# Tuning a minibinder against an anti-sigma factor antagonist

The target is a bacterial anti-sigma factor antagonist. Its binding site spans helices, neighboring loops and a short stretch of strand, mixing hydrophobic side chains with polar and charged ones.

Target sequence: MTVSLRGTREVRDKYQIFRLTGLLDAFSEPTFCKVIEGYVEQGPKDVIISLAQIDFIDSSGLGALVKLVKKAKTEGGSLQIVTNARVTQTVKLVRLEKFFSLRSTLEAAIEYLEKA

The starting design, a 63-residue helical minibinder: EPSFAALSDEEQEALIRRLPPEERPRFRRLLRPFQRYFLSGAEPPFESGEDEEFFRRGLRRLA

Here is the predicted structure of the unmutated complex.
Amino acid sequence: MTVSLRGTREVRDKYQIFRLTGLLDAFSEPTFCKVIEGYVEQGPKDVIISLAQIDFIDSSGLGALVKLVKKAKTEGGSLQIVTNARVTQTVKLVRLEKFFSLRSTLEAAIEYLEKA
Amino acid sequence: EPSFAALSDEEQEALIRRLPPEERPRFRRLLRPFQRYFLSGAEPPFESGEDEEFFRRGLRRLA
Repeated sequence: MTVSLRGTREVRDKYQIFRLTGLLDAFSEPTFCKVIEGYVEQGPKDVIISLAQIDFIDSSGLGALVKLVKKAKTEGGSLQIVTNARVTQTVKLVRLEKFFSLRSTLEAAIEYLEKA
Repeated sequence: EPSFAALSDEEQEALIRRLPPEERPRFRRLLRPFQRYFLSGAEPPFESGEDEEFFRRGLRRLA
């Protein structure tokens, strides 16, 4: 549990990408959410959050993602989530799959935003 | 893109059956309102921290 959430940020012309590893849970989500919100406020408003390499997400982590979807929309952009099998099953269990814009790969998320 | 279609009620129940039988009724009760409260921006609908922790563990097992 001492291993926290880690991530990288890549900024492109019209969007920004966050690639995460580790745990998105009650311990990591407050800082994660605050950091991403700051970057959305000051940078590109279309955002990709890649959870492809995330080890675990819980209800607190899902809450953070919901808040970030709403934040991006308030700023005039959108949030794309690159998922994995485990995250997808959790999202479906709680019936959030239609609320999130889920993509199976980072390439698919990028293609979606670049077509806009 | 692969379809991210919703689970049928049967599929959701099949997943819940992976929990110990004694835990299933409580998990179903906590799961039922979860989406509504979560999307409304309200606090999660847990009456206690024990319920919240129980729900988190269930999700982990079923993920």

Every structure and outcome here comes from computational prediction rather than from an assay. Each mutant is made from, and compared with, the current lead, meaning the best design so far.

## The N-terminal loop and its neighboring helices

All told, the F4V+Q12D variant is predicted to bind the target far more weakly. In the starting binder, F4 lies against target T83, T88, L102, R103 and S104, while Q12 hydrogen-bonds to target R95 and the L93 backbone. Both replacements are shorter and may fail to reach their partners, but the mutant has no reliable pose to confirm this.

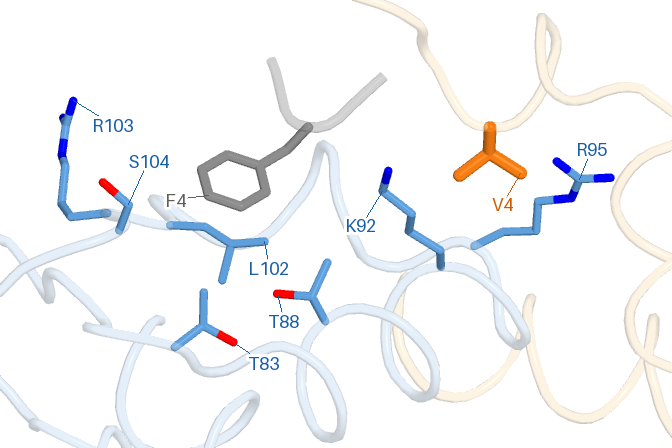
F4V laid onto the earlier pose, with the old side chain gray, the new one orange and target residues, including T83, T88 and L102, blue. Only one of the repeated predictions is pictured each time, with dashes for its possible hydrogen bonds; the text goes by what most predictions agree on, which may be fewer bonds.

For mutant Q12W+L39M+F55V+A63D, predicted target binding is greatly diminished. Besides altering Q12, it replaces binder L39, which rests on target L96 and F99, F55, which grazes target V94, and A63, which meets target R86. The new complex is too uncertain to single out a cause.

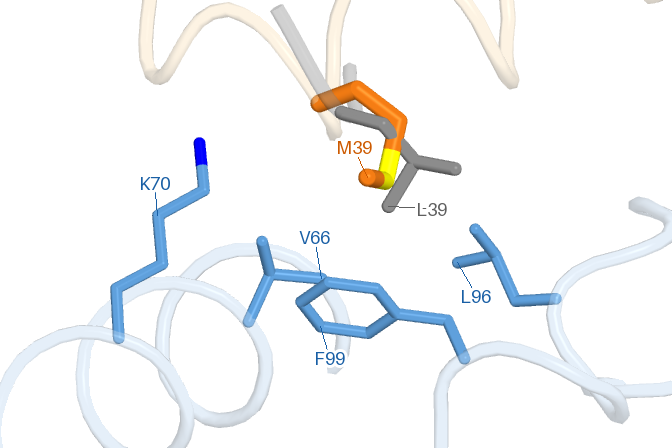
L39M beside target V66, K70, L96 and F99.

S3Y+D9L gives a much worse predicted binder. Binder S3 only brushes target K92, whereas D9 forms a salt bridge with target R95. Leucine cannot supply that charge, a plausible cost, although the mutant cannot be placed reliably and the bulky tyrosine may also matter.

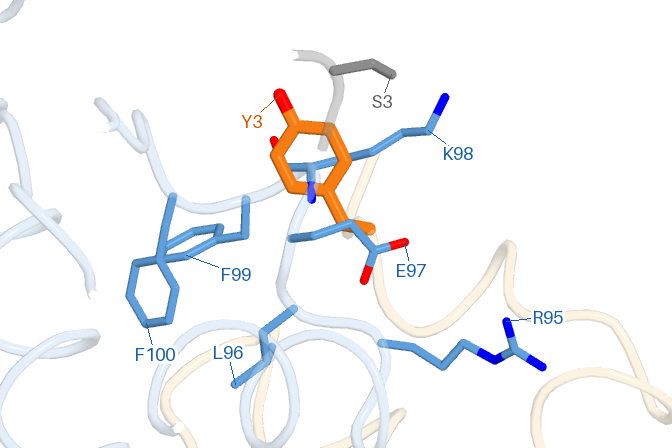
S3Y laid onto the earlier pose, near target residues R95 through F100.

## Around target S59

The R56E variant is predicted to bind more strongly and becomes the current lead. In binder helix 3, R56 forms a salt bridge with target D58. Glutamate puts a like charge beside D58, but hydrogen-bonds to both the backbone and side chain of target S59. That serine begins a helix, where exposed backbone NH groups welcome a carboxylate, which may outweigh the repulsion.

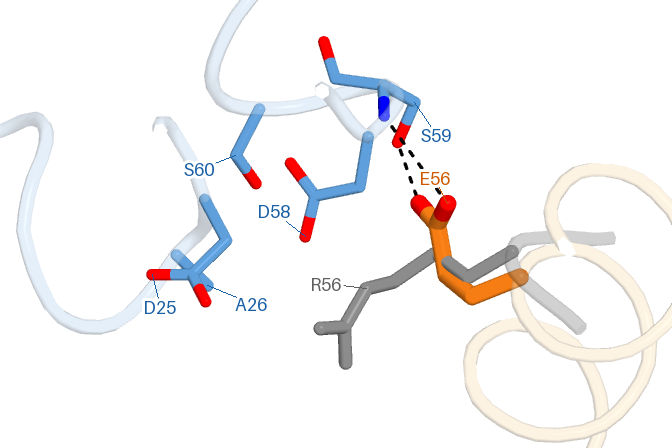
R56E beside target D58, S59 and S60.

With L7G+L15A+E56S+L59V, computed binding is sharply diminished. In the lead, binder L7 contacts target K92, L15 and L59 contact target L93, and E56 bonds to target S59. Shrinking all four probably strips away too much interface, though no dependable pose emerges.

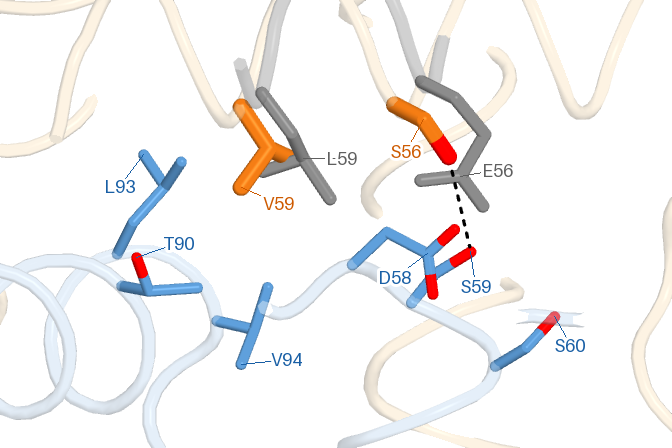
E56S and L59V near target D58, S59, T90 and L93.

F38Y brings essentially no change in predicted binding. In binder helix 2, F38 sits against target S59, L62, G63, V66 and L96. Tyrosine adds hydrogen bonds to S59 but gives up contact with L62, V66 and L96. The polar gain seems to balance the hydrophobic loss, and the lead keeps phenylalanine.

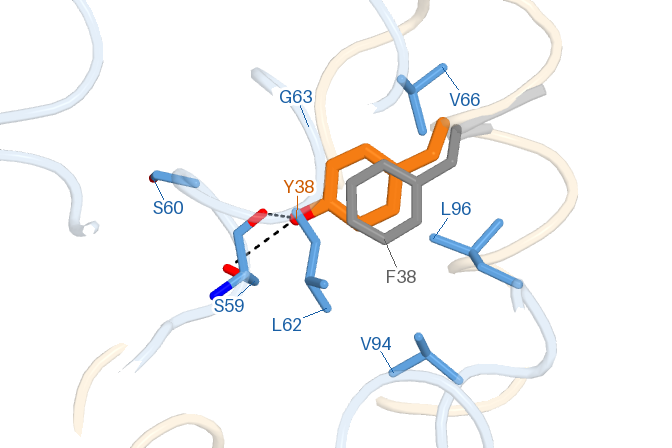
F38Y among target S59, L62, G63, V66 and L96.

## Along target K92 to K98

The A6P variant is expected to bind more strongly and is carried forward. Binder A6 hardly reaches target E97, whereas proline lies against both E97 and K98. Its ring also restricts the backbone, which may help hold the loop in its bound shape.

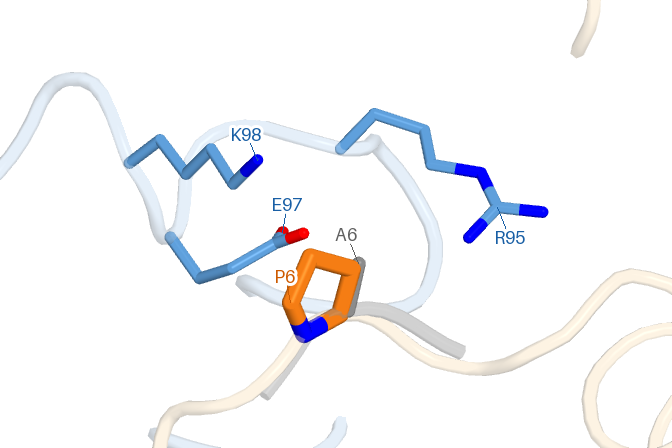
A6P beside target R95, E97 and K98.

In mutant A5Q+L7F+Q12L+F38Y, predicted binding is enhanced, and all four mutations join the lead. Binder Q5 adds a hydrogen bond to target K98, and Y38 again bonds to target S59. F7 keeps leucine's contact with target K92 and L93 but loses a backbone bond to R95, while L12 gives up glutamine's hydrogen bonds. No single mutation can take the credit, but the Q12 bonds are evidently dispensable in this setting.

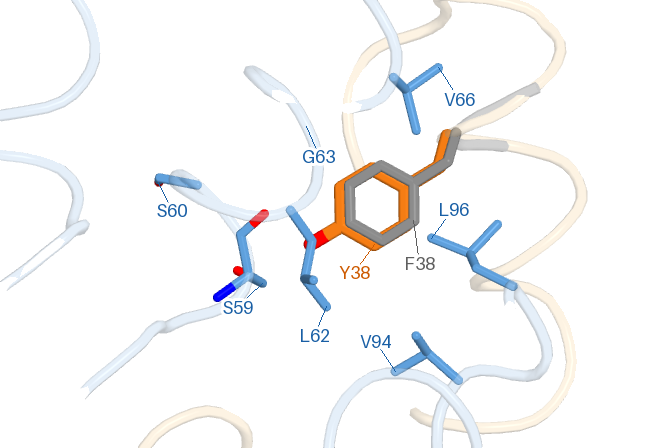
F38Y with target S59, G63, V94 and L96.

Q5R+F7D+F34A+L62I yields a far worse predicted binder, with no trustworthy placement on the target. Aspartate replaces the binder ring that covers target K92 and L93, and alanine removes the ring beside target S59 and V94. Lost hydrophobic surface is a reasonable guess, though an arginine near target K98 or the reshaping of binder L62 could contribute.

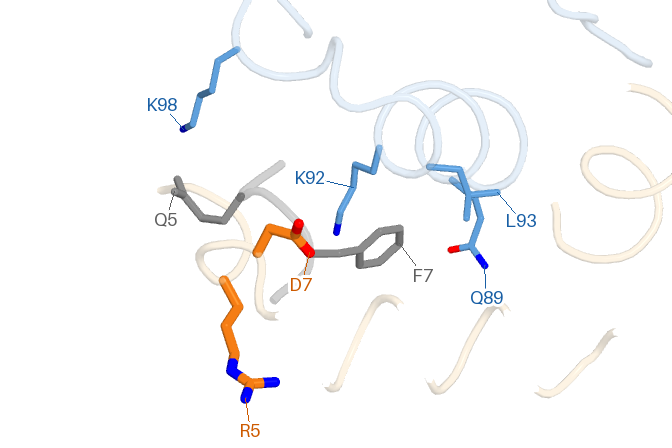
F7D and Q5R laid onto the earlier pose, near target Q89, K92, L93 and K98.

## Across the two target helices

The L31W+E56S variant is modelled as binding far more weakly. Binder L31 touches target V94, where tryptophan may be too large, and serine at position 56 may be too short to reach target S59. The pose is too uncertain to test either idea.

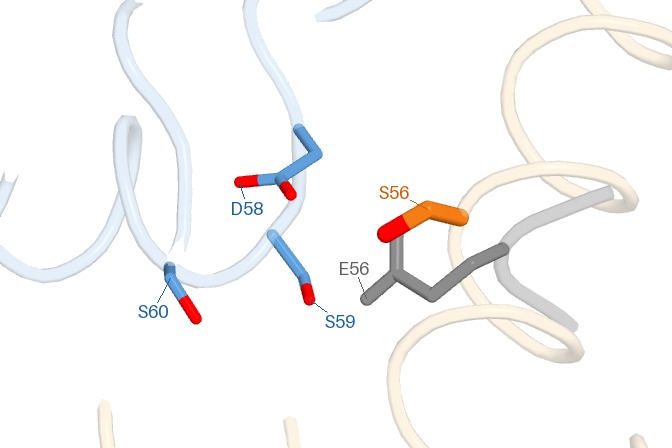
E56S beside target D58, S59 and S60.

With A63F, expected binding is greatly diminished. The binder's terminal alanine rests on target T90. Phenylalanine also reaches target Q89 and L93 and makes a backbone hydrogen bond to R86, but binder E1, S3 and Y38 lose hydrogen bonds elsewhere. The ring may shift the whole binder, so a local gain needs checking against the rest of the interface.

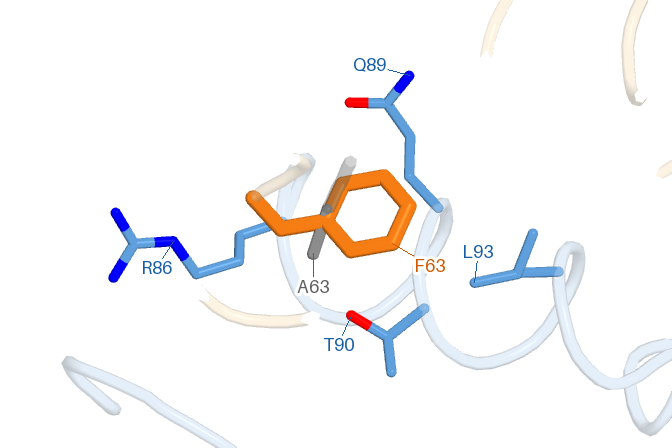
A63F among target R86, Q89, T90 and L93.

L15R+F34L makes a better predicted binder, which becomes the current lead. Binder L15 only skims target Q89 and L93, while arginine hydrogen-bonds to Q89 and lies against L93, as suits a long side chain with a polar tip. Binder L34 keeps contact with target V94 but leaves S59. Nearby, binder Y38 gains contact with target L62 and loses its bond to the S59 side chain. Either mutation could supply the benefit.

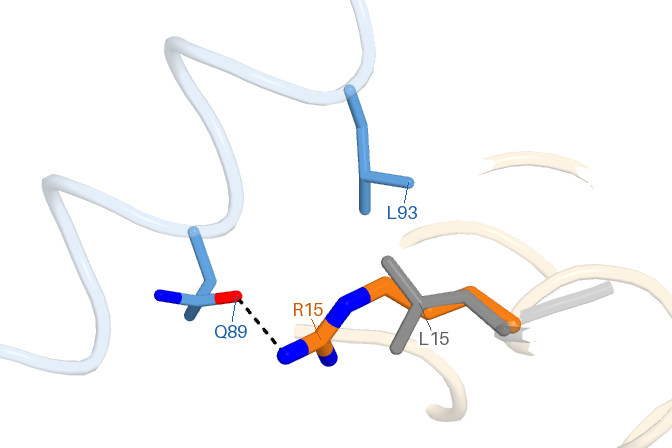
L15R beside target Q89 and L93.

## The loop, the aromatic contacts and helix 3

All told, P2A+P6A+F7L+Y38F is predicted to bind much more weakly. Binder position 2 has no lasting target contact either way. A6 loosens the contact with target E97 and K98, and F38 loses the bond to the target S59 backbone and contact with V66, although L7 regains its backbone bond to target R95. Removing P6 probably contributes, since introducing it alone is favorable.

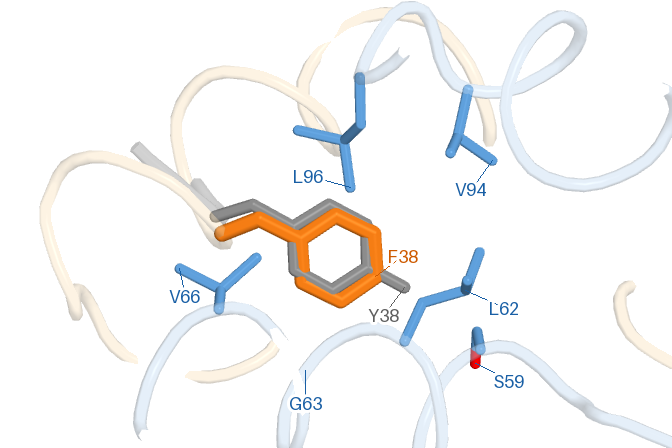
Y38F among target S59, L62, G63, V66 and L96.

For mutant E56A+R60Y, computed binding is greatly diminished. Binder Y60 retains arginine's contact with target F56 and its backbone bond to target R86, whereas A56 loses the hydrogen bonds to target S59. That loss is the likelier explanation, though neither mutation is tested alone.

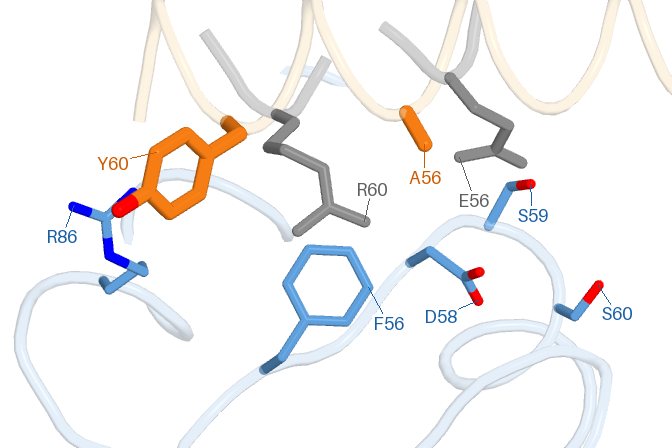
E56A and R60Y near target F56, D58, S59 and R86.

Q5D+E56Q gives a worse predicted binder. Binder D5 keeps the backbone bond to target K92. Q56 still hydrogen-bonds to target S59 and removes the like charge beside D58, but fits less closely against S59. Binder R15 also loses its bond to target Q89, and L34 its contact with target V94. Neutralizing an apparent repulsion thus brings no net gain in this pair.

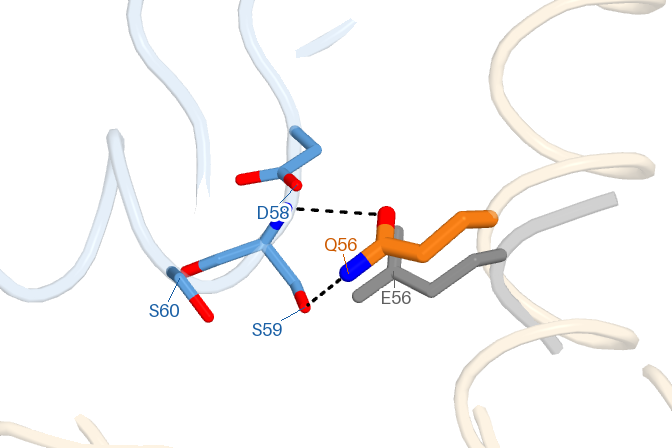
E56Q beside target D58, S59 and S60.

The F7K variant is expected to bind far more weakly. Binder F7 covers target K92 and L93, while lysine finds no stable contact, perhaps because this lysine- and arginine-rich stretch repels it. Binder F4 also loses target T83, T88 and L102, suggesting that position 7 helps seat the whole loop.

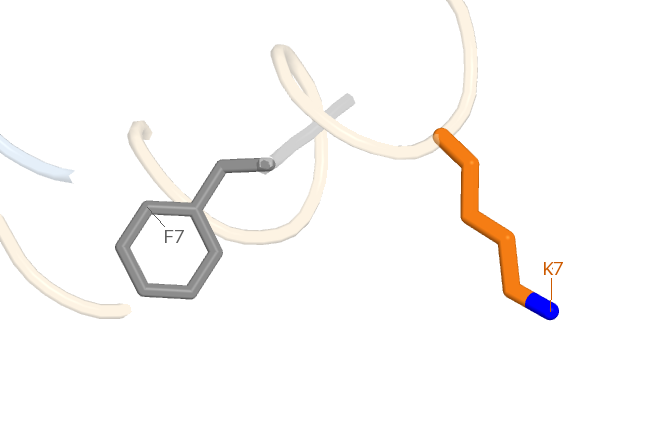
F7K with the old binder laid onto the new pose and no target residue close enough to be drawn.

With L59V, predicted binding is diminished. Binder L59 spans target S59, T90 and L93, but valine reaches only T90, and binder L34 loses contact with target V94. Leucine's extra length appears to bridge the two target helices.

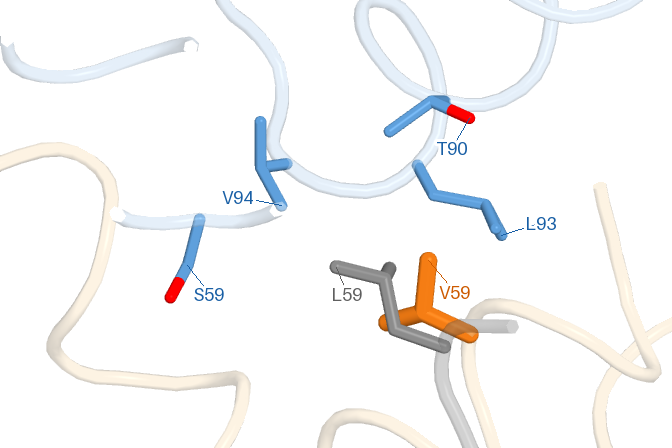
L59V among target S59, T90, L93 and V94.

## The whole interface

The best design carries A5Q+A6P+L7F+Q12L+L15R+F34L+F38Y+R56E. It is predicted to bind far better than the starting design, with a confidently modelled interface.

Final sequence: EPSFQPFSDEELEARIRRLPPEERPRFRRLLRPLQRYYLSGAEPPFESGEDEEFFERGLRRLA

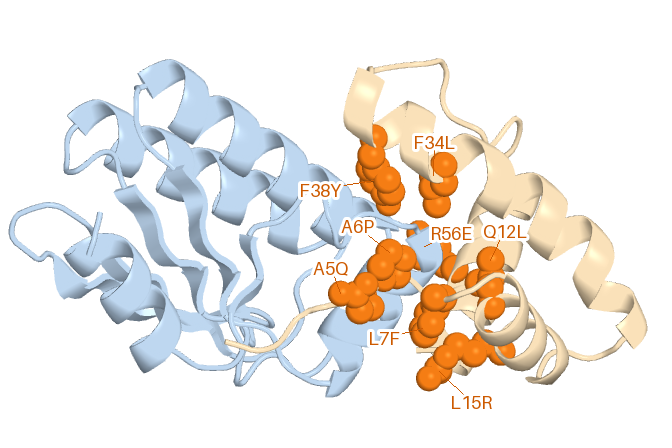
The final complex, with the target pale blue, the binder pale orange and side chains that differ from the start as orange spheres.

The predictions favor a binder loop with F4 against target T88 and L102, P6 against E97 and K98, and a large hydrophobic residue at position 7 over K92 and L93. In the binder's helices, they favor an aromatic ring at 38 over target G63 and leucine at 59, supported by leucines at 31, 34, 39 and 62 along target L93, V94 and L96.

The clearest polar preference is glutamate at binder position 56, bonding to target S59 despite nearby D58. Binder D9 and Q35 engage target R95, and R15 engages target Q89, though their separate contributions are untested. The predictions argue against lysine at binder position 7, valine at 59 and a bulky ring at 63 and, on the weaker evidence of combined mutations, against shrinking positions 4 and 56.